Side-chain replacements in a minibinder against YlbN

The target was the uncharacterized protein YlbN from Bacillus subtilis.

Target sequence: MKWTIYQLHQMPKQSFEFDETVELNELTKLNSDIRRISPVRVKGRADIKSKQVSFDFTISGEMLLPCSRTLVDVPYPFEISTKELFIFHHTDDIEDDDVHIVEDDTIDITPIVKEEILLEIPMQIFCESEQEKGAAPQEGKDWQVISEEDKKNQVDPRLAALEKLLKQDDES

Starting binder sequence: DEILKEIYEKLVIIGKMLKEITDILIEILEKTEDDYIRRFLEKMILMSMRMRQSAKYMKQFIKEITQ

Folding the sequences together gives this model.
């Protein structure tokens, strides 16, 4: 998913929406836990300014990942939301590494899409047969960390355990 | 205040270094055929990406408390 700066400046409203499906089968070469990946839907909006373009989009699809215990392939659906900023020139001396600098008069969000999907891979995945035993405690044993709603708390074990309890309850 | 600015600048440097490490690891992975070494590289790539994401969250937190 690539645009030239010229194409972006030809946009009639200085903004546009996009809804594209891309094949990212090369991800299986970057991480062998990705046995297969579905076509990936990238849907969002770009806001174009004279010196920058901002993107706000979602990345959705499904991966086949091996169960950590049995190595049986388990479907893992994902939906990732992200906001990305591209600047056309090095106008600041202290550029944040969270900002993308356009070096080749083209903006390509495909590398960002690949990175977000890789980051979505959970540390532990288990087969549905393990999850369907009706055992309420599936957290805290390093094998039940899977869900779009749990992904933002996977970084801290204390928060992951607390979040899991809150997720089973409505809230607070 | 000056301390928070210095921490932020260090985190920017860390983020840039981790991006460079990730890119190098990917390049090595593309040239490697040994399955054991490939698995090791895959783990290092993902760890490096996650570390960079953590640094990004720390920078965002600093921005929120100073803005």
């Amino acid at each position: 998913m690539k645009w030239t700066i010229y194409q972006l400046h030809q946009m009639p409203k200085q903004s546009f929406e996009f809804d594209e499906t891309v094949e990212l089968n090369e991800l299986t070469k970057l991480n062998s836990d990705i046995r297969r990946i579905s076509p990936v839907r990238v849907k969002g909006r770009a806001d174009i300014k004279s010196k920058q373009v901002s993107f706000d989009f979602t990345i959705s699809g499904e991966m086949l990942l091996p169960c950590s215990r049995t190595l049986v392939d388990v479907p893992y659906p994902f939906e990732i939301s992200t906001k990305e900023l591209f600047i056309f020139h090095h106008t600041d001396d202290i550029e944040d590494d969270d900002v993308h600098i356009v070096e080749d008069d083209t903006i390509d969000i495909t590398p960002i899409v690949k990175e977000e999907i890789l980051l979505e891979i959970p540390m532990q995945i288990f087969c549905e047969s393990e999850q369907e035993k009706g055992a309420a405690p599936q957290e805290g044993k390093d094998w039940q960390v899977i869900s779009e709603e749990d992904k933002k708390n996977q970084v801290d074990p204390r928060l992951a355990a607390l979040e899991k309890l809150l997720k089973q309850d409505d809230e607070s | 205040d000056e301390i928070l600015k210095e921490i932020y600048e260090k985190l920017v440097i860390i983020g840039k270094m981790l991006k460079e490490i990730t890119d190098i690891l990917i390049e090595i992975l593309e040239k490697t055929e040994d399955d054991y070494i490939r698995r090791f590289l895959e783990k290092m790539i993902l760890m490096s990406m996650r570390m960079r994401q953590s640094a990004k969250y720390m920078k965002q937190f600093i921005k929120e408390i100073t803005q």

All structures and binding effects described here were predicted by computation, and none was measured.

In trial 1, the replacement Gly15→Arg did not alter the predicted association with the target relative to the template, meaning the best design so far. Gly15, in the binder's first helix, had only grazed target Asp97, whereas arginine lay against it and formed salt bridges with both it and Asp98. Losses elsewhere, including the salt bridge from binder Lys16 to target Glu95, may have offset this gain. The starting design remained the template.

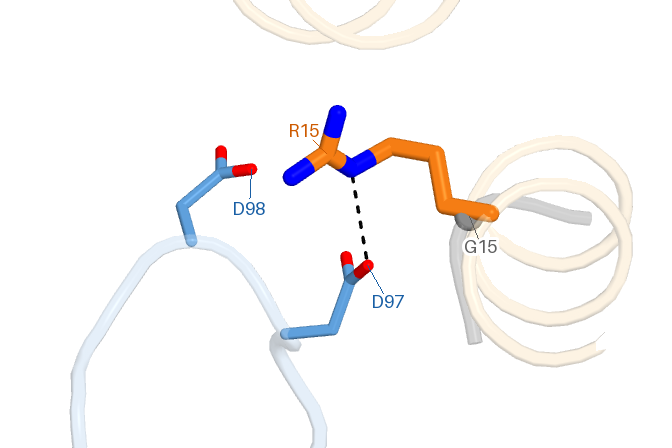
Gly15→Arg beside target Asp97 and Asp98, with the old side chain in gray, the new one in orange and target residues in blue. The close-ups each come from a single predicted structure, whose polar contacts are dashed; a bond that most other predictions lack is treated as absent in the text.

Carrying Met49→Leu in trial 2, the binder was essentially unchanged in predicted binding. Both side chains rested on target Glu115, Leu118 and Leu119 from the binder's second helix, suggesting that this patch accepted a branched hydrophobic group as readily as a flexible one of similar size. The template kept methionine.

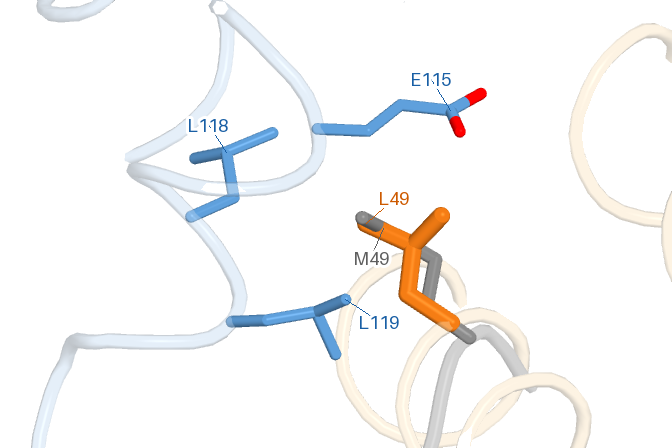
Met49→Leu with target Glu115, Leu118 and Leu119.

Trial 3 combined Val12→Thr, Asp35→Gly and Arg52→Lys, which left the modelled interaction much as it was. Binder position 12 stayed at the fringe of the target's acidic loop, Glu95 to Asp98, and position 35 made no lasting contact. Lys52 preserved the salt bridge to target Glu115 but lost arginine's salt bridge and backbone hydrogen bond to Asp97, which therefore seemed dispensable here. None of these replacements was kept.

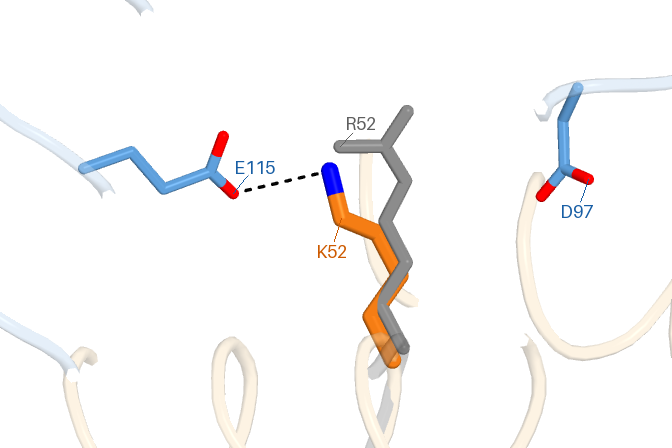
Arg52→Lys with target Asp97 and Glu115.

Relative to the template, Ile26→Val, Glu42→Gln and Gln53→Arg in trial 4 slightly strengthened the predicted association. Val26, in the first helix, settled against target Leu30, which isoleucine had only brushed. In the second helix, Gln42 retained the hydrogen bonds to target Ser32 and added one to the backbone of Lys29, plausibly because an amide can donate hydrogen bonds where a carboxylate only accepts them. Arg53 stayed against target Leu119 and gained a salt bridge to Glu116. The individual contributions could not be separated, and all three entered the template.

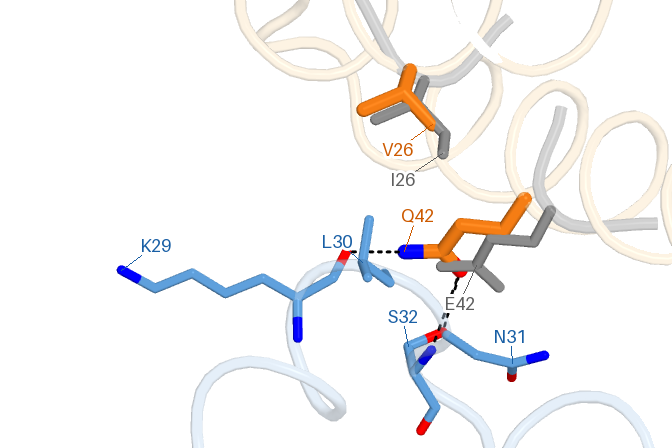
Glu42→Gln and Ile26→Val with target Lys29, Leu30, Asn31 and Ser32.

With Gly15→Asn, Arg38→Glu, Gln42→Asn and Tyr57→Phe in trial 5, the binder was greatly impaired in predicted binding. It could no longer be placed reliably on the target, so its new contacts were unknown. Asparagine may have been too short to reproduce the hydrogen bonds of binder Gln42, and the charge reversal at position 38 may have been unwelcome on an acidic target, but neither cause was isolated. The set was discarded.

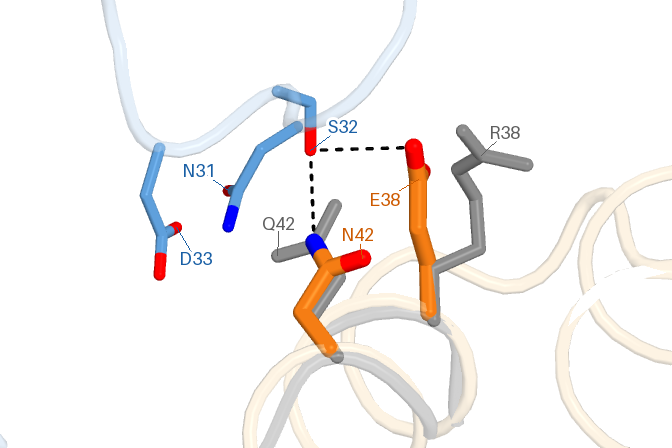
Gln42→Asn and Arg38→Glu near target Asn31, Ser32 and Asp33, with the old binder superimposed on the new pose.

The effect of Gln42→Glu, Arg50→Lys and Tyr57→Asp in trial 6 was to weaken the computed interaction. Glu42 gave up the hydrogen bond to the backbone of target Lys29. Lys50 still bonded to the backbone of target Ile121, but nearby binder Leu46 slid from target Leu118 to Ile121 and Met123. Asp57 made no stable contact. The lost bond, altered packing and added negative charge could each have contributed, and the template was retained.

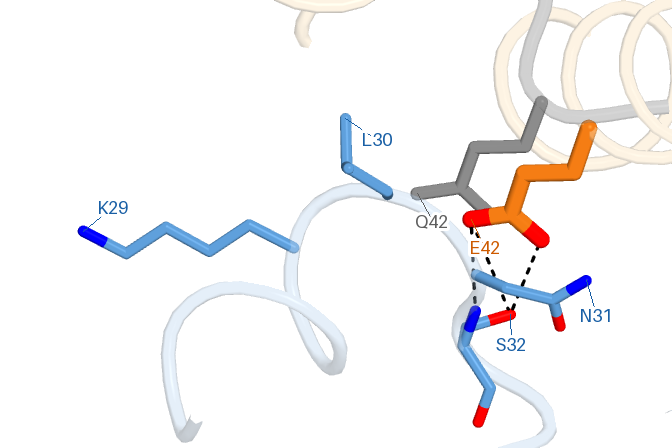
Gln42→Glu with target Lys29, Leu30, Asn31 and Ser32.

In trial 7, Phe40→Met, Arg53→Gln and Tyr57→Asn did not appreciably alter the predicted association. Binder positions 40 and 57 had no persistent partner before or after. Gln53 still lay on target Leu119 but lacked the salt bridge to Glu116, which suggested that this ion pair was not essential. The template kept Arg53 and took none of the changes.

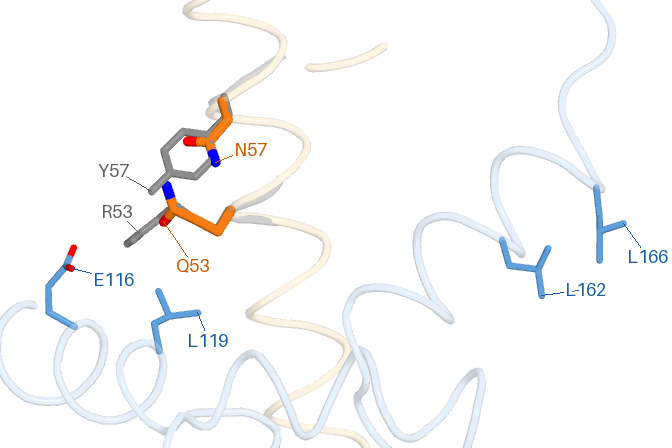
Arg53→Gln and Tyr57→Asn with target Glu116, Leu119, Leu162 and Leu166.

Carrying Glu9→Lys, Ile37→Ser and Met49→Leu in trial 8, the binder was slightly improved in predicted binding. Leu49 covered the same target residues as methionine and had been neutral alone in trial 2, while binder positions 9 and 37 did not steadily engage the target. The contacts thus offered no clear explanation, although exchanging an acid for a base may have favored long-range attraction to the target. All three replacements were carried forward.

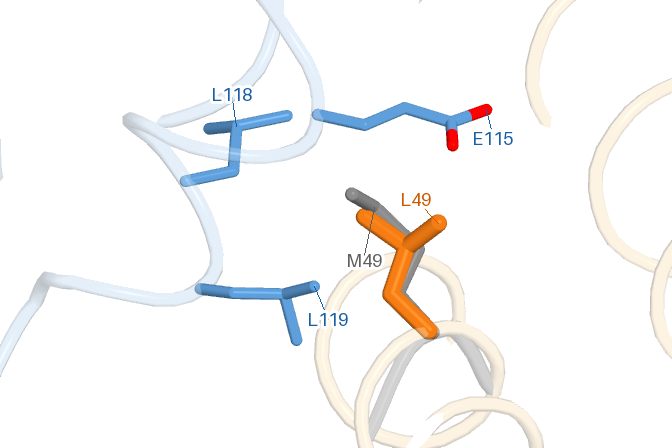
Met49→Leu against target Glu115, Leu118 and Leu119, with the old binder superimposed on the new pose.

Trial 9 introduced Gly15→Arg, Glu20→Ala, Asp35→Pro and Arg52→Lys, which together slightly strengthened the modelled interaction. The binder shifted on the target. Position 52 exchanged its bonds with target Asp97 for a salt bridge to Glu115, while Arg15 packed against Asp97 and paired with its charge. Ala20 and Pro35 made no stable contact, though each removed a negative charge. Since Arg15 and Lys52 had brought no gain in separate earlier trials, the benefit may have come from their division of labor or from the loss of the acids. This design became the template.

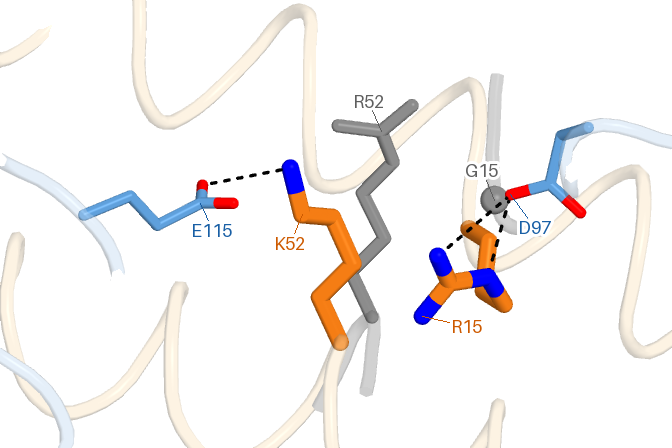
Arg52→Lys and Gly15→Arg with target Asp97 and Glu115.

Relative to that template, Arg15→His in trial 10 weakened the predicted association. Histidine still touched target Asp97, but offered a hydrogen bond in place of the salt bridge. The binder moved, and its Tyr8 and Val12 lost hold of target Asp96. This single replacement suggested that, in this template, a long cationic side chain seated the first helix better than a shorter, largely neutral ring. Arg15 was retained.

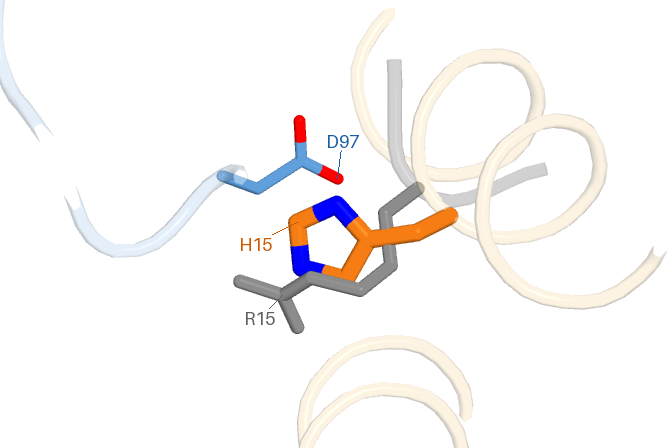
Arg15→His with target Asp97.

With Val12→Lys, Leu46→Gln and Lys63→His in trial 11, the binder was impaired in predicted binding. In a shifted pose, Lys12 left target Asp96 for a salt bridge with Asp93 and a hydrogen bond to the Ile94 backbone. Gln46 traded hydrophobic packing on target Leu118 for hydrogen bonds to its backbone and to Asn31, and His63 lost lysine's salt bridge to target Asp96. Polar groups must shed water to pair, so the new bonds perhaps did not repay what was lost. The replacements were dropped.

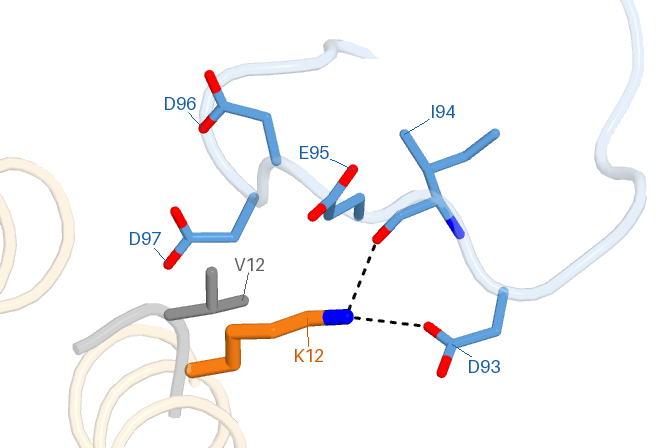
Val12→Lys with target Asp93, Ile94, Glu95, Asp96 and Asp97.

The consequence of Leu29→Asp, Leu49→Tyr, Tyr57→Lys and Phe61→Lys in trial 12 was a far weaker computed interaction, with no dependable arrangement of the complex. In the template, binder Leu29 had rested on target Leu30 and binder Leu49 on the patch around target Leu118, while positions 57 and 61 had little or no contact. A charge at the first site or a bulky ring at the second could have spoiled the packing, although damage to the binder's own fold was also possible. The template stood.

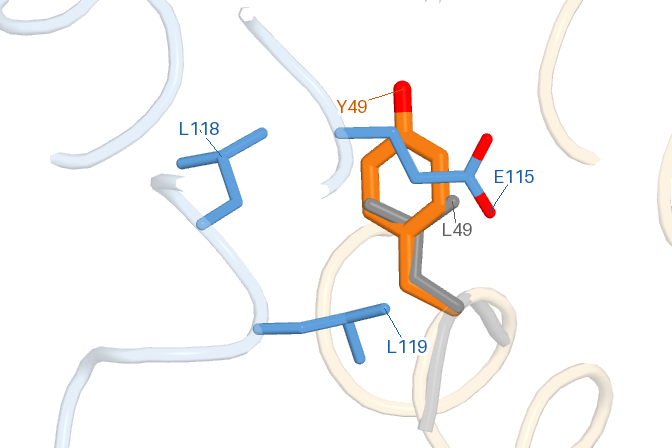
Leu49→Tyr with target Glu115, Leu118 and Leu119.

In trial 13, Lys56→His left the predicted association about level with that of the template. Histidine, in the second helix, formed a hydrogen bond to target Asp98, which lysine had only skimmed. The binder also shifted, moving the packing of its Tyr8 and Val12 from target Asp96 to neighboring acids. Contacts appeared to have been exchanged without net gain, and Lys56 stayed.

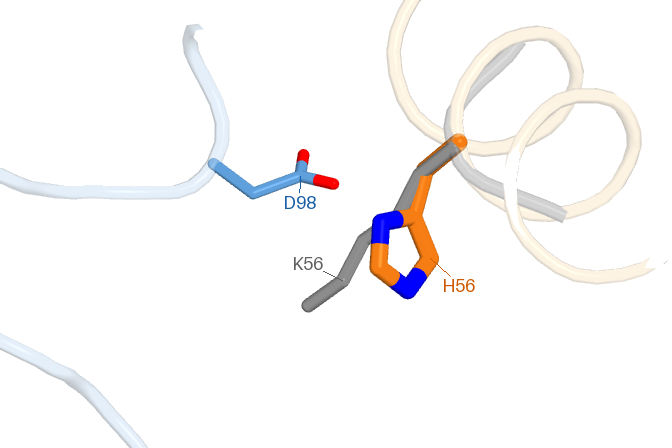
Lys56→His beside target Asp98, with the old binder superimposed on the new pose.

Carrying Asp1→Gly in trial 14, the binder was slightly improved in predicted binding. Neither residue at the binder's amino terminus held a contact with the target, so the interface did not account for the result. Removal of a negative charge, as in trials 8 and 9, was one possible reason. Gly1 joined the template.

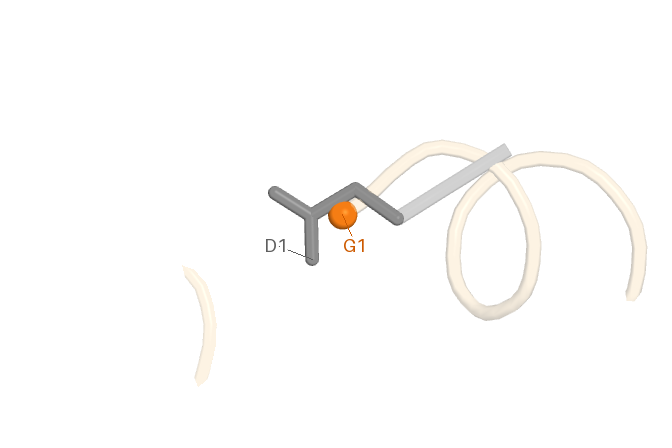
Asp1→Gly, with no target residue near enough to be shown.

Trial 15 brought together Tyr8→Lys, Arg38→Gln and Arg39→Tyr, which left the modelled interaction about the same. Lys8 lost tyrosine's packing and hydrogen bond with target Asp96, and Gln38 lost a marginal contact with target Lys29. Tyr39 gave up a hydrogen bond to target Ser32 and a salt bridge to Asp33. New salt bridges, including binder Lys5 to target Glu95 and binder Lys43 to target Asp33, may have compensated. The set was not adopted.

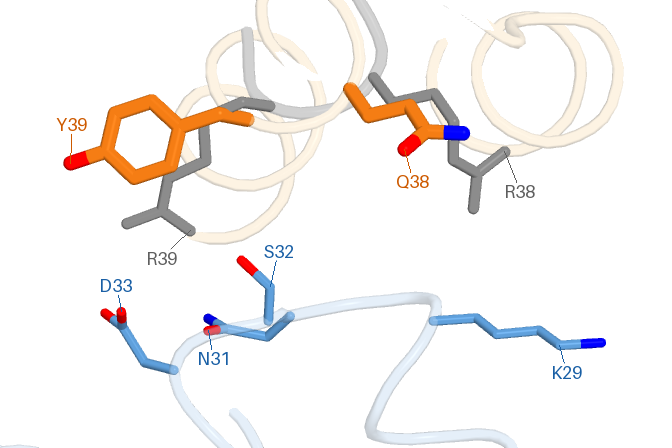
Arg39→Tyr and Arg38→Gln with target Lys29, Asn31, Ser32 and Asp33.

Relative to the template, Lys16→His, Gln42→Tyr and Lys63→Arg in trial 16 greatly weakened the predicted association, and no trustworthy binding geometry emerged. Binder Lys16 had lain against target Asp97, and binder Lys63 had paired with target Asp98. Gln42 had fitted closely against target residues 29 to 32, where a large aromatic ring would probably struggle to make the same hydrogen bonds. That explanation remained untested by a single replacement, and all three were rejected.

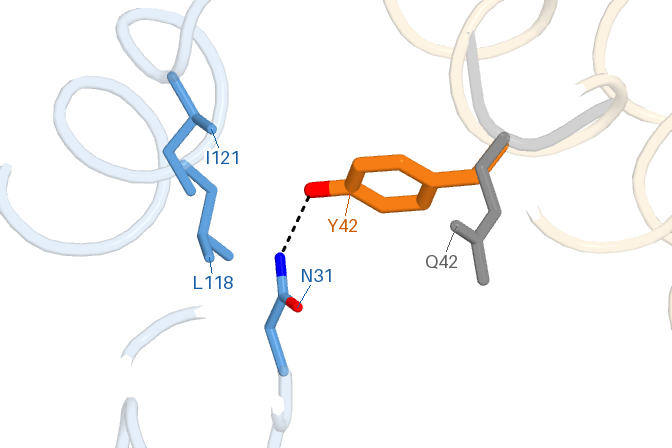
Gln42→Tyr near target Asn31, Leu118 and Ile121, with the old binder superimposed on the new pose.

With Arg38→Val in trial 17, the binder was slightly improved in predicted binding. Arginine had made only glancing contact with target Lys29 and valine made no lasting contact, but neighboring binder Arg39 gained a hydrogen bond to target Asn31. That bond, or relief of repulsion from Lys29, may have helped, though the earlier replacements at position 38 had come in groups and could not settle the matter. Val38 was kept.

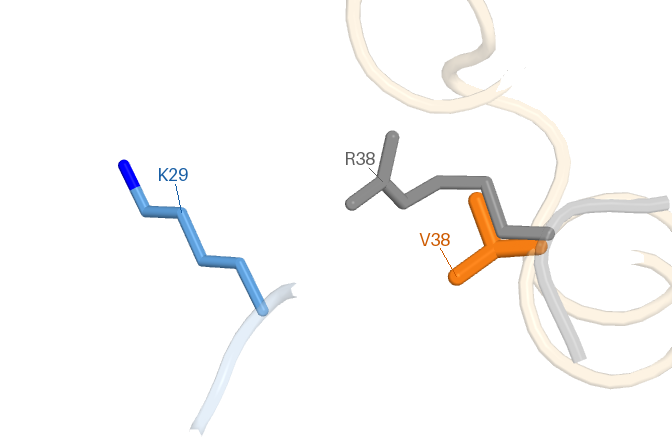
Arg38→Val with target Lys29.

The design from trial 17 was the best overall. Its small gains added up to far better predicted binding than that of the starting design, with a confidently modelled interface. It carried Asp1→Gly, Glu9→Lys, Gly15→Arg, Glu20→Ala, Ile26→Val, Asp35→Pro, Ile37→Ser, Arg38→Val, Glu42→Gln, Met49→Leu, Arg52→Lys and Gln53→Arg.

Final binder sequence: GEILKEIYKKLVIIRKMLKAITDILVEILEKTEDPYSVRFLQKMILMSLRMKRSAKYMKQFIKEITQ

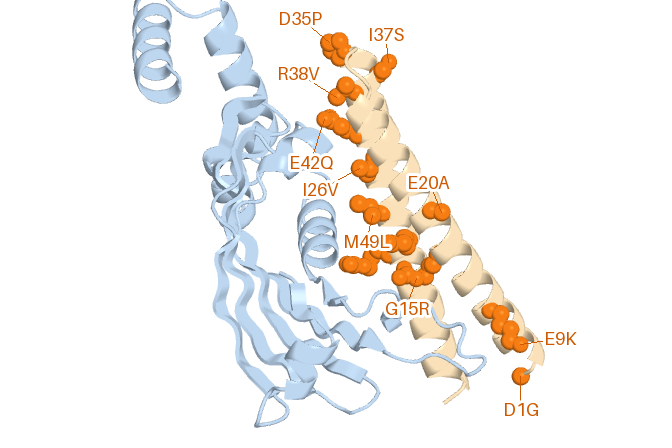
The whole final complex, with the target in pale blue, the binder in pale orange and side chains that differ from the start as orange spheres.

Taken together, the predictions favored a binder that matched three parts of YlbN. At the target helix bearing Leu118 and Leu119, they favored medium-sized hydrophobic side chains, leucine at binder position 46 and leucine or methionine at 49. Beside these, binder Arg50 bonded to the target backbone, and Lys52 and Arg53 paired with target Glu115 and Glu116. Around target residues 29 to 33, they favored the hydrogen-bonding amide of binder Gln42, with nonpolar Val26 and Leu29 covering target Leu30. Along the target's acidic loop, they favored positive charge, supplied by binder Arg15, Lys16, Lys59 and Lys63, with arginine preferred to histidine at position 15.

The predictions also tended to favor removing acidic residues outside the binder's contact surface, whereas an extra hydrogen bond or salt bridge did not by itself ensure a gain. Designs fared worse with asparagine or tyrosine at binder position 42, aspartate at 29, glutamine at 46 or tyrosine at 49. These were the likeliest choices to avoid, although each had been tested only alongside other replacements.